The target is tubulin-specific chaperone A from Sordariomycetes, a protein that helps β-tubulin fold. Its binding site is a helical surface where charged side chains mix with tyrosines and aliphatic residues.

Target sequence: MPAPSPLTIATQSVQRLVKEEKYYRKELTQQSERVKKLEAELKAAGSDADGNSGFVLKQEQKAVDETRAVFAPLNKRIEEAVQRLEEQIATAESENAPPEEIAKAKEALELGKSVEEPPVA

Starting binder, a 94-residue minibinder: GPLSDEDIERIVAAARSAGYEIDSSDVTEQLAPRPTALWFDDDLFVRFRRRGDELVVRAVYDDGESMRSGEQTADAASEEEIAEAIRELVARVQ

Modelled complex:
Amino acid sequence: MPAPSPLTIATQSVQRLVKEEKYYRKELTQQSERVKKLEAELKAAGSDADGNSGFVLKQEQKAVDETRAVFAPLNKRIEEAVQRLEEQIATAESENAPPEEIAKAKEALELGKSVEEPPVA
Amino acid sequence: GPLSDEDIERIVAAARSAGYEIDSSDVTEQLAPRPTALWFDDDLFVRFRRRGDELVVRAVYDDGESMRSGEQTADAASEEEIAEAIRELVARVQ
């Protein structure tokens, strides 16, 4: 199998990082909903008679914090990968690389540029 | 917490032991700058993070239409447990 071109490598890098970001947004949403539900249940009960519900809530909140912390470094990596991809697209166009490779690269570039600011939990 | 170089070496060995063909140049590039995930193909990645004496191992399958994921812990010092976690999670999410 031939080595992938620099354009293909840069394209895959953006595509993979965007998929990671999508996964973590979904996970953060799910974790945040679990925290919200646990808070409501504890409030409705009026007390935490055996302390178990408060402990579970604290552990789930820690999971939210850990997931939220992923986004700043991940978004920085996406920005860097987008910049590298822009450079490789320019090079590939000057070298008349296959149009289908350039089209895929430009599609990946738009995905990477559309990544939103890190979510606030 | 962050993965040490020893953690990364053990993770790579475990992935190969679990039966995954991992291009050494791809693995080195992905792990040496401390990537968030190890990609096995375009639709499947496995993320590792250190939590005390354990690794939290998470697999994500995303083919563009659906996304499935799973998580499992393994003893960070046990290549065998890490490999088993990878195999079990990969089977679960596909």
């Amino acid at each position: 199998m031939p080595a992938p071109s620099p354009l293909t490598i840069a394209t895959q890098s953006v595509q993979r990082l965007v998929k990671e970001e999508k996964y973590y947004r979904k996970e953060l949403t799910q974790q945040s909903e679990r925290v919200k539900k646990l808070e409501a249940e504890l409030k409705a009960a009026g007390s935490d008679a055996d302390g178990n519900s408060g402990f579970v809530l604290k552990q789930e909140q820690k999971a939210v914090d850990e997931t939220r912390a992923v986004f700043a470094p991940l978004n920085k990596r996406i920005e860097e990968a987008v910049q590298r991809l822009e450079e490789q697209i320019a090079t590939a166009e000057s070298e008349n690389a296959p149009p289908e490779e350039i089209a895929k690269a430009k599609e990946a570039l738009e995905l990477g540029k559309s990544v939103e600011e890190p979510p606030v939990a | 917490g962050p993965l040490s170089d020893e953690d990364i070496e053990r993770i790579v060995a475990a992935a190969r032991s679990a039966g995954y063909e991992i291009d050494s140049s791809d693995v080195t590039e992905q792990l040496a700058p401390r990537p968030t995930a190890l990609w096995f193909d375009d639709d499947l990645f496995v993320r590792f993070r250190r939590r005390g004496d354990e690794l939290v191992v998470r697999a994500v399958y995303d083919d563009g239409e659906s996304m499935r994921s799973g998580e499992q812990t393994a003893d960070a010092a046990s290549e065998e447990e890490i490999a088993e976690a990878i195999r079990e999670l990969v089977a679960r999410v596909q």

All structures and binding effects described here come from computation, not experiment.

## Design 1

What does Q30S, which shortens a polar side chain on the binder's first strand, do?

Prediction: Q30S ranks better than the start and is kept. Neither glutamine nor serine here makes lasting contact with the target, but the pose shifts and binder Asp26 gains a salt bridge to target Arg16. The benefit therefore seems indirect.

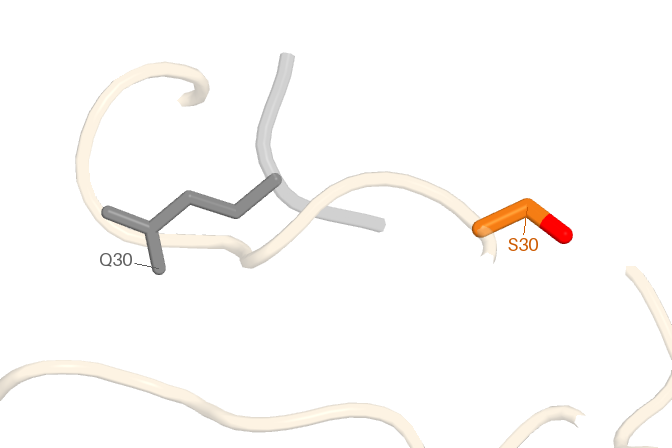
Q30S, with the old binder laid onto the new pose and no target residue near enough to draw; close-ups show old side chains in gray, new ones in orange and target residues in blue. These views use one predicted model apiece and draw its polar contacts as dashes; the text goes by what most predictions agree on, which may be fewer bonds.

## Design 2

How does the binder respond when D26I+D41Q removes acids from its first and second strands?

Prediction: Its predicted affinity is far lower, and both mutations are dropped. Binder Asp26 had paired with target Arg16, which binder Asp41 only grazed. The variant cannot be placed reliably on the target. Losing negative charge near that arginine is a plausible cause, though neither mutation is tested alone.

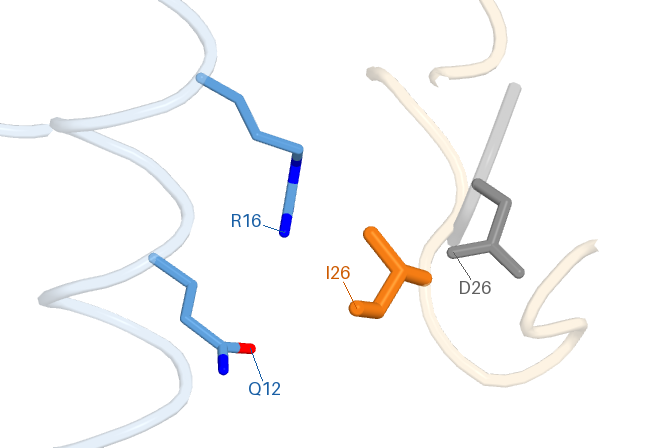
D26I, shown with target Gln12 and Arg16.

## Design 3

What about D26N+P35V, on the same two strands?

Prediction: This pair outperforms the best design so far in silico and is carried forward. Binder Asn26 gives up the aspartate's salt bridge with target Arg16, instead hydrogen-bonding to target Glu20 and resting against target Arg77. An amide can donate a hydrogen bond to glutamate, which aspartate would repel. Binder Pro35 lay against target Tyr24, whereas valine scarcely reaches it. The new contacts suggest that the asparagine helps, but the credit cannot be divided.

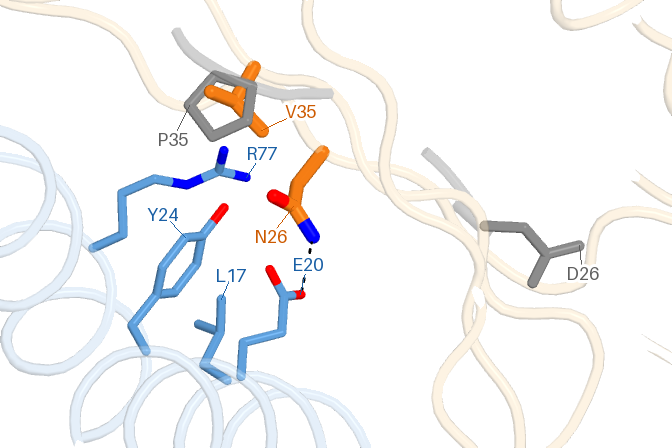
D26N+P35V with target Leu17, Glu20, Tyr24 and Arg77, the old binder laid onto the new pose.

## Design 4

What follows from S24Q+W39E+D43S, spread over two binder strands and a loop?

Prediction: The design ranks far worse and is discarded. Previously, binder Ser24 hydrogen-bonded to target Arg16, and binder Asp43 paired with target Lys19. Binder Trp39 lay across target Arg16, Lys19 and Glu20, hydrogen-bonding to the last. No dependable pose remains. Glutamate lacks the broad indole surface and could repel target Glu20, although any of the three mutations may contribute.

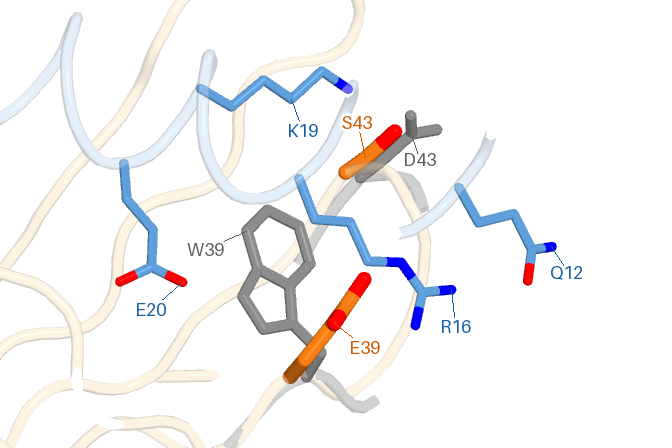
W39E+D43S with target Gln12, Arg16, Lys19 and Glu20, the variant laid onto the earlier design's pose.

## Design 5

Does it matter if D43E lengthens the acid in that loop?

Prediction: Predicted affinity is essentially unchanged, so aspartate stays. Binder Asp43 forms a salt bridge with target Lys19, while the longer glutamate only brushes it. This bridge may be worth little, as is common for ion pairs that compete with water, or nearby negative charge may suffice.

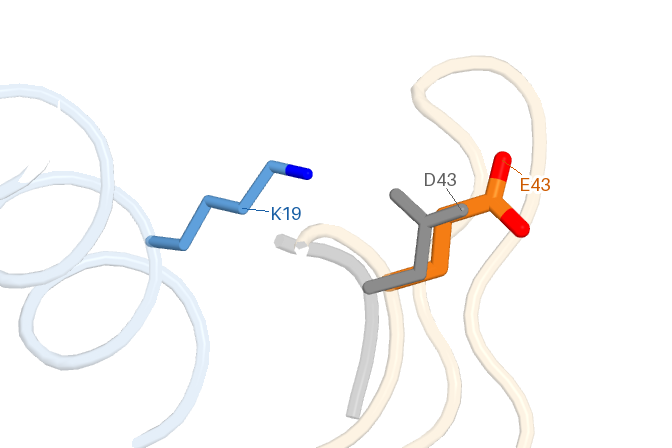
D43E, shown with target Lys19.

## Design 6

What happens when R47S+M67R removes an arginine from the binder's third strand and adds one to its fifth?

Prediction: The result is expected to be a much weaker binder and is set aside. Binder Arg47 had leaned on target Tyr24 and paired with target Glu27, while binder Met67 sat against target Lys22 and Tyr23. The variant's placement is uncertain. A positive charge beside target Lys22 could be unfavorable, but this design alone cannot separate the two mutations.

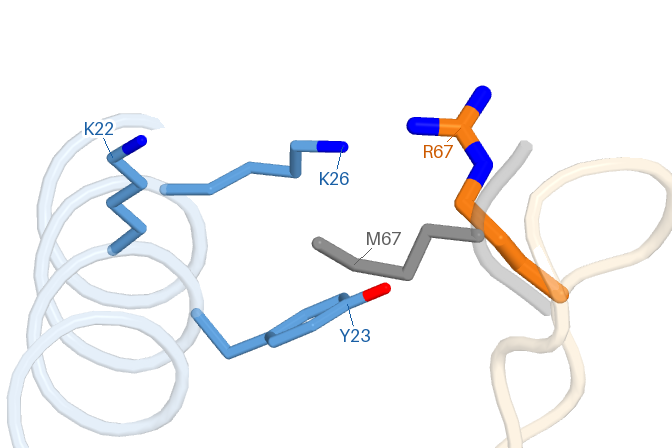
M67R, shown with target Lys22, Tyr23 and Lys26.

## Design 7

How does R47S fare by itself?

Prediction: It ranks about level with the best design so far and is not adopted. Serine loses the salt bridge to target Glu27 and most contact with target Tyr24, while binder Asp42 gains a hydrogen bond to target Gln12. Binder Arg47 thus appears dispensable, which points to M67R, alone or in combination, as the problem in Design 6.

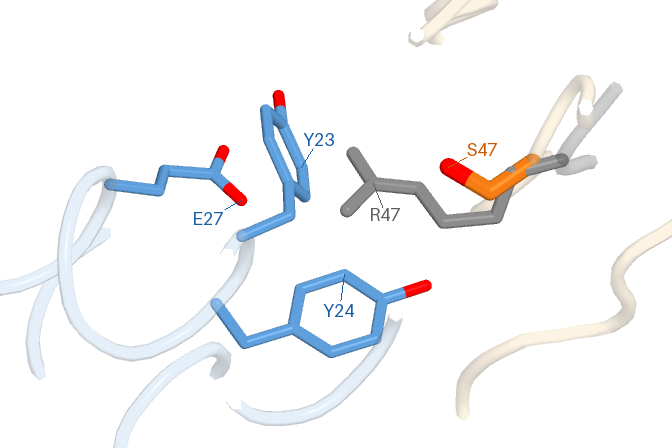
R47S, shown with target Tyr23, Tyr24 and Glu27.

## Design 8

What is the effect of N26L+R49F, which puts hydrophobic residues on the binder's first and third strands?

Prediction: The pair underperforms badly in silico and is dropped. Binder Asn26 had hydrogen-bonded to target Glu20 and touched target Arg77, and binder Arg49 had formed a salt bridge with target Glu66. No trustworthy complex emerges for the variant. Neither new side chain can hydrogen-bond, so both target glutamates probably lose a partner.

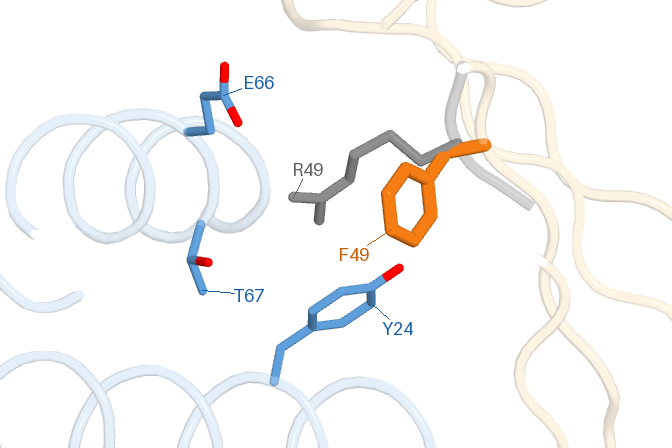
R49F, shown with target Tyr24, Glu66 and Thr67.

## Design 9

How does V27E+W39F, a new acid on the first strand and a smaller ring on the second, compare?

Prediction: It ranks far worse, and neither mutation is kept. Binder Val27 had a backbone hydrogen bond with target Arg77, and binder Trp39 covered target Arg16, Lys19 and Glu20. The new pose is unresolved. Phenylalanine offers less surface and lacks the indole NH that can bond to target Glu20, which may explain the loss, but the added glutamate could also be responsible.

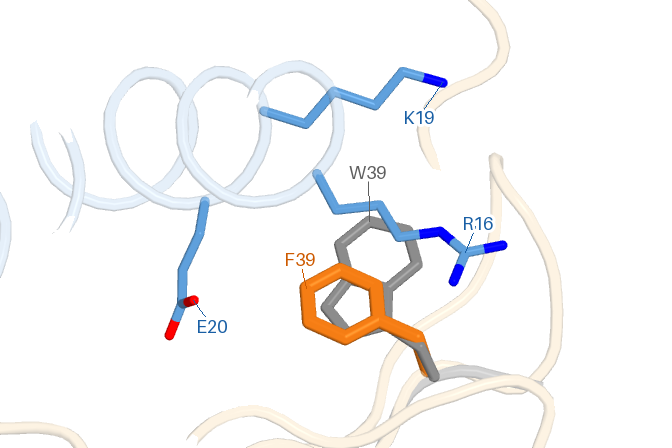
W39F, shown with target Arg16, Lys19 and Glu20.

## Design 10

What does R47P, a proline in the binder's third strand, do?

Prediction: It performs about the same in silico, and arginine remains. Like serine, proline gives up the salt bridge with target Glu27 and hardly meets target Tyr24. Proline often disrupts strands, so its tolerance here is further evidence that this position asks little of its residue.

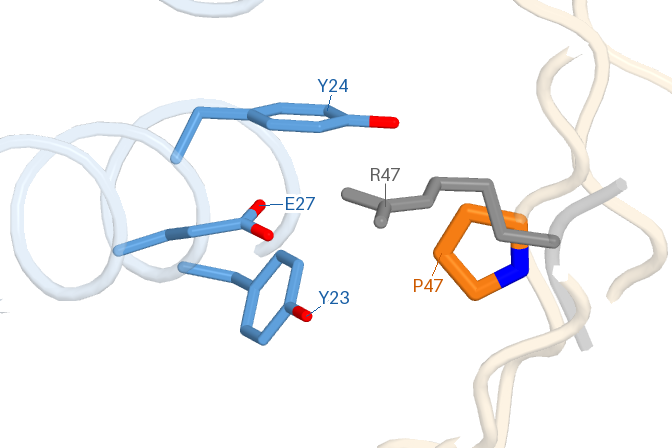
R47P, shown with target Tyr23, Tyr24 and Glu27.

## Design 11

What comes of shortening an arginine on the binder's fourth strand with R58S?

Prediction: R58S is expected to make a stronger binder and joins the best design so far. Binder Arg58 had packed against and hydrogen-bonded to target Tyr23, and paired with target Glu27. Serine only skims the tyrosine, while binder Gly1 gains a backbone hydrogen bond to target Glu66. The local contacts do not explain the gain. Relief of crowding around the tyrosine is one possibility.

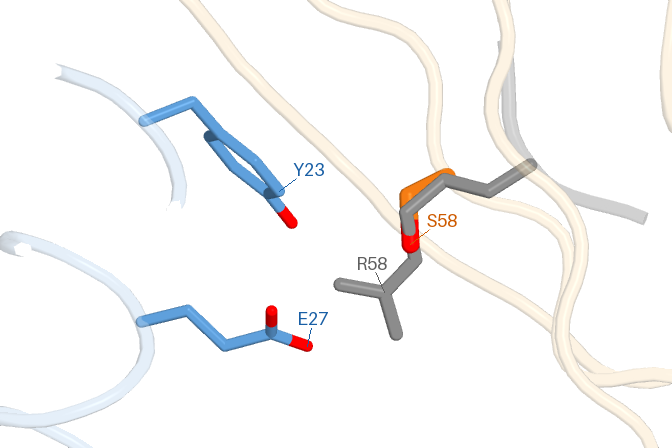
R58S, shown with target Tyr23 and Glu27.

## Design 12

How does P33V, on the binder's second strand, affect the ranking?

Prediction: It ranks worse and is not kept. Neither proline nor valine has a persistent target contact here, so the interface offers no explanation. Proline restricts the backbone, and in this sequence it may help shape the neighboring loop.

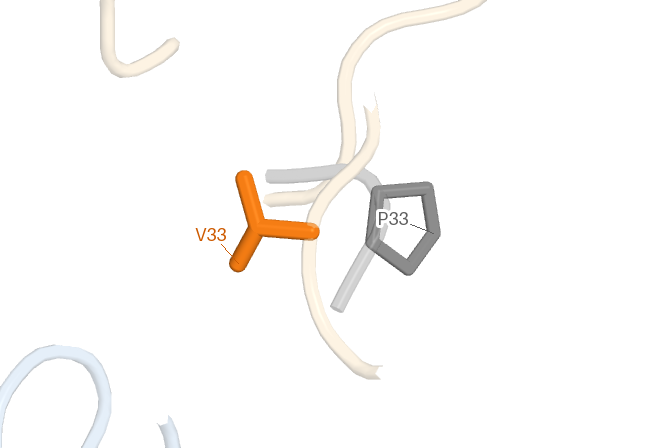
P33V, with no target residue close enough to be drawn.

## Design 13

What if M67I exchanges one hydrophobic side chain for another on the fifth strand?

Prediction: Predicted affinity is much lower, so methionine stays. Binder Met67 reaches both Lys22 and Tyr23 of the target. Isoleucine keeps only the lysine contact, and binder Arg47 now lies against the tyrosine. This single mutation suggests that hydrophobicity is not enough, and that methionine's long, flexible chain fits where a shorter, branched one does not.

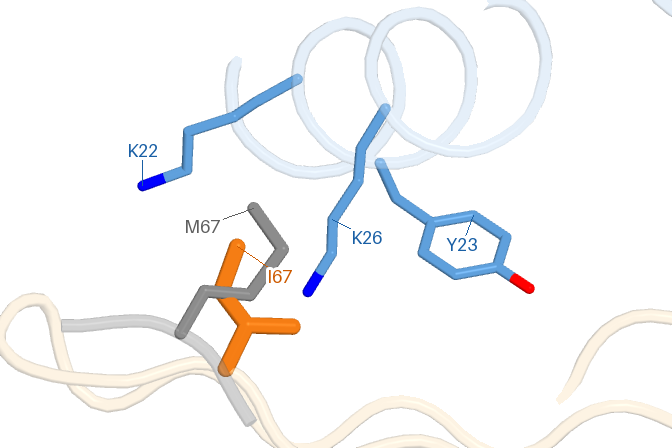
M67I, shown with target Lys22, Tyr23 and Lys26.

## Design 14

What results from E29W+V60F+M67Q, on the binder's first, fourth and fifth strands?

Prediction: The design underperforms by a wide margin in silico and is discarded. Binder Trp29 rests on target Arg77, replacing a backbone hydrogen bond. Binder Phe60 contacts target Tyr23, as valine did. Binder Gln67 loses methionine's packing and merely grazes target Lys22 and Lys26, and binder Asp62 no longer lies against target Lys19. The result fits a preference for methionine, though the two larger rings may share the blame.

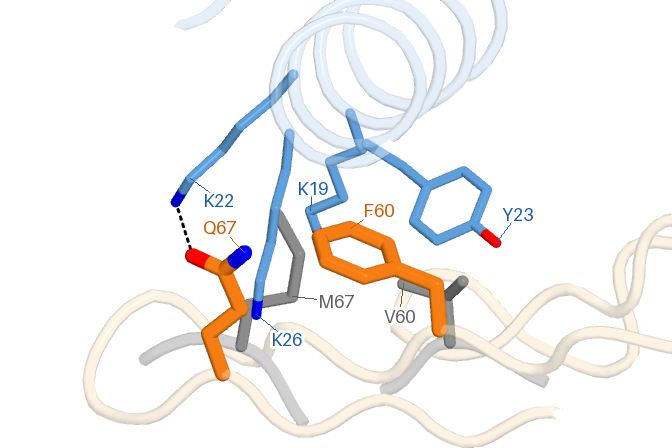
V60F+M67Q, shown with target Lys19, Lys22, Tyr23 and Lys26.

## Design 15

What happens with A32S+P33V+Q72L, which combines P33V with mutations in the adjacent loop and the fifth strand?

Prediction: Predicted affinity is higher, and all three are kept. Binder Val33 now settles against target Ala69 and Val70, a small hydrophobic patch suited to valine, where proline made no lasting contact. Binder Ser32 comes just within reach of target Ala69, and binder position 72 stays out of steady contact.

Elsewhere, binder Asp23 gains a salt bridge and binder Ser24 a hydrogen bond to target Arg16, while binder Asn26 recovers its hydrogen bond to target Glu20. Binder Thr28 lets go of that glutamate, and binder Gly1 of target Glu66. Since P33V alone ranks worse, its effect seems to depend on its companions, perhaps through a repositioned loop.

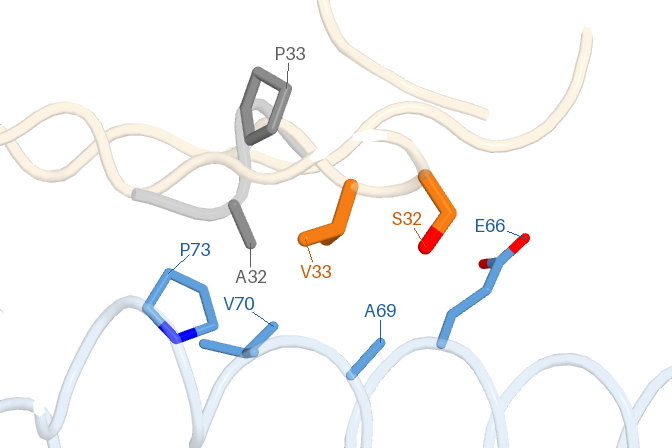
A32S+P33V with target Glu66, Ala69, Val70 and Pro73, the old binder laid onto the new pose.

## Design 16

What does N26L do on its own?

Prediction: It ranks far worse than the best design so far, and asparagine is retained. Binder Asn26 nestles against target Leu17 and Glu20 and hydrogen-bonds to target Glu20 and Arg77. Leucine, similar in size but nonpolar, makes only glancing contact with that arginine. Binder Asp23 and Ser24 also lose target Arg16, and binder Val27 loses its backbone bond to target Arg77, although binder Val33 gains contact with target Glu66. The amide appears to anchor the whole first strand.

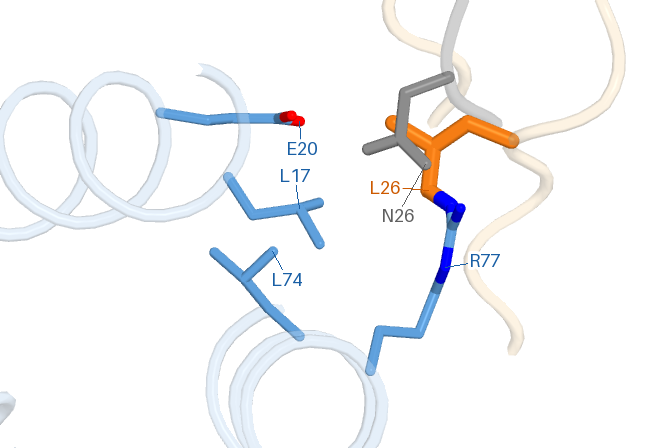
N26L, shown with target Leu17, Glu20, Leu74 and Arg77.

## Design 17

How does N26F+W39N+G64D, affecting two binder strands and a loop, perform?

Prediction: It is expected to be a far weaker binder and is rejected. Phenylalanine removes the amide that bonded to target Glu20 and Arg77, and asparagine removes the ring that spanned target Arg16, Lys19 and Glu20. Binder Gly64 had only slight contact with target Lys19. Without a reliable pose the cause is uncertain, but the result agrees with earlier designs that remove binder Asn26 or Trp39.

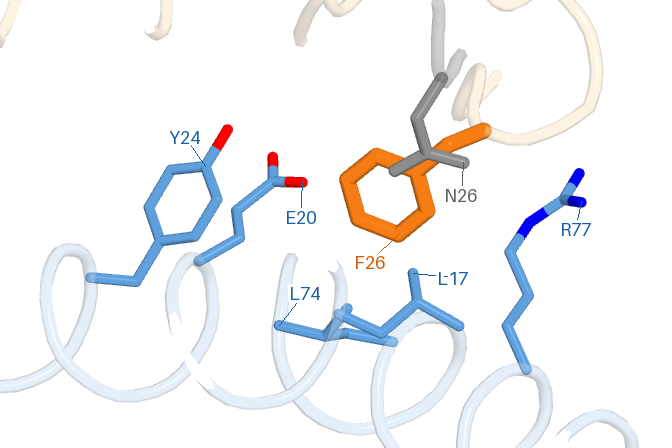
N26F, shown with target Leu17, Glu20, Tyr24, Leu74 and Arg77.

## What the target favors

The best design overall is Design 15, which carries D26N+Q30S+A32S+P33V+P35V+R58S+Q72L. It ranks far better than the start, and its interface is predicted with confidence.

Final sequence: GPLSDEDIERIVAAARSAGYEIDSSNVTESLSVRVTALWFDDDLFVRFRRRGDELVVSAVYDDGESMRSGELTADAASEEEIAEAIRELVARVQ

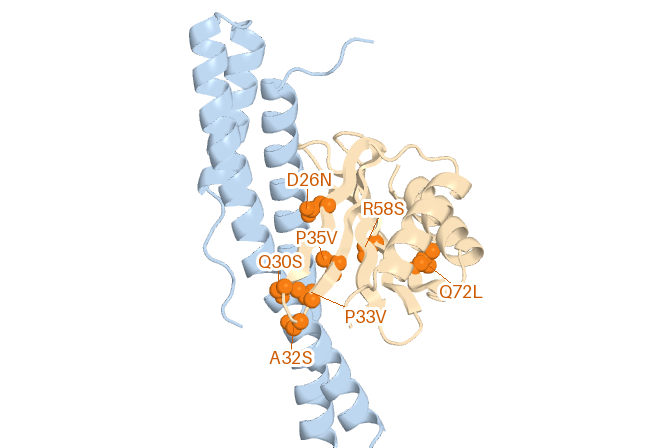
The whole final complex, with the target in pale blue, the binder in pale orange and side chains that differ from the start as orange spheres.

The predictions most clearly favor asparagine at binder position 26, bridging target Glu20 and Arg77, and methionine at binder position 67, against target Lys22. They also favor keeping binder Trp39 across target Arg16, Lys19 and Glu20, though it is only ever replaced alongside other residues.

Around these, the favored design presents acids to target Arg16, Lys19 and Lys22, and surrounds target Tyr23 with binder Phe45, Val60 and the small Ser58, which is preferred over arginine. Binder Val33 suits target Ala69 and Val70, but is favored only together with A32S+Q72L. Binder position 43 accepts either acid, and binder position 47 tolerates serine or proline, so a modelled salt bridge need not be an important one.

The predictions argue against hydrophobic residues at binder position 26, smaller replacements for binder Trp39, and branched, polar or positively charged substitutes for binder Met67.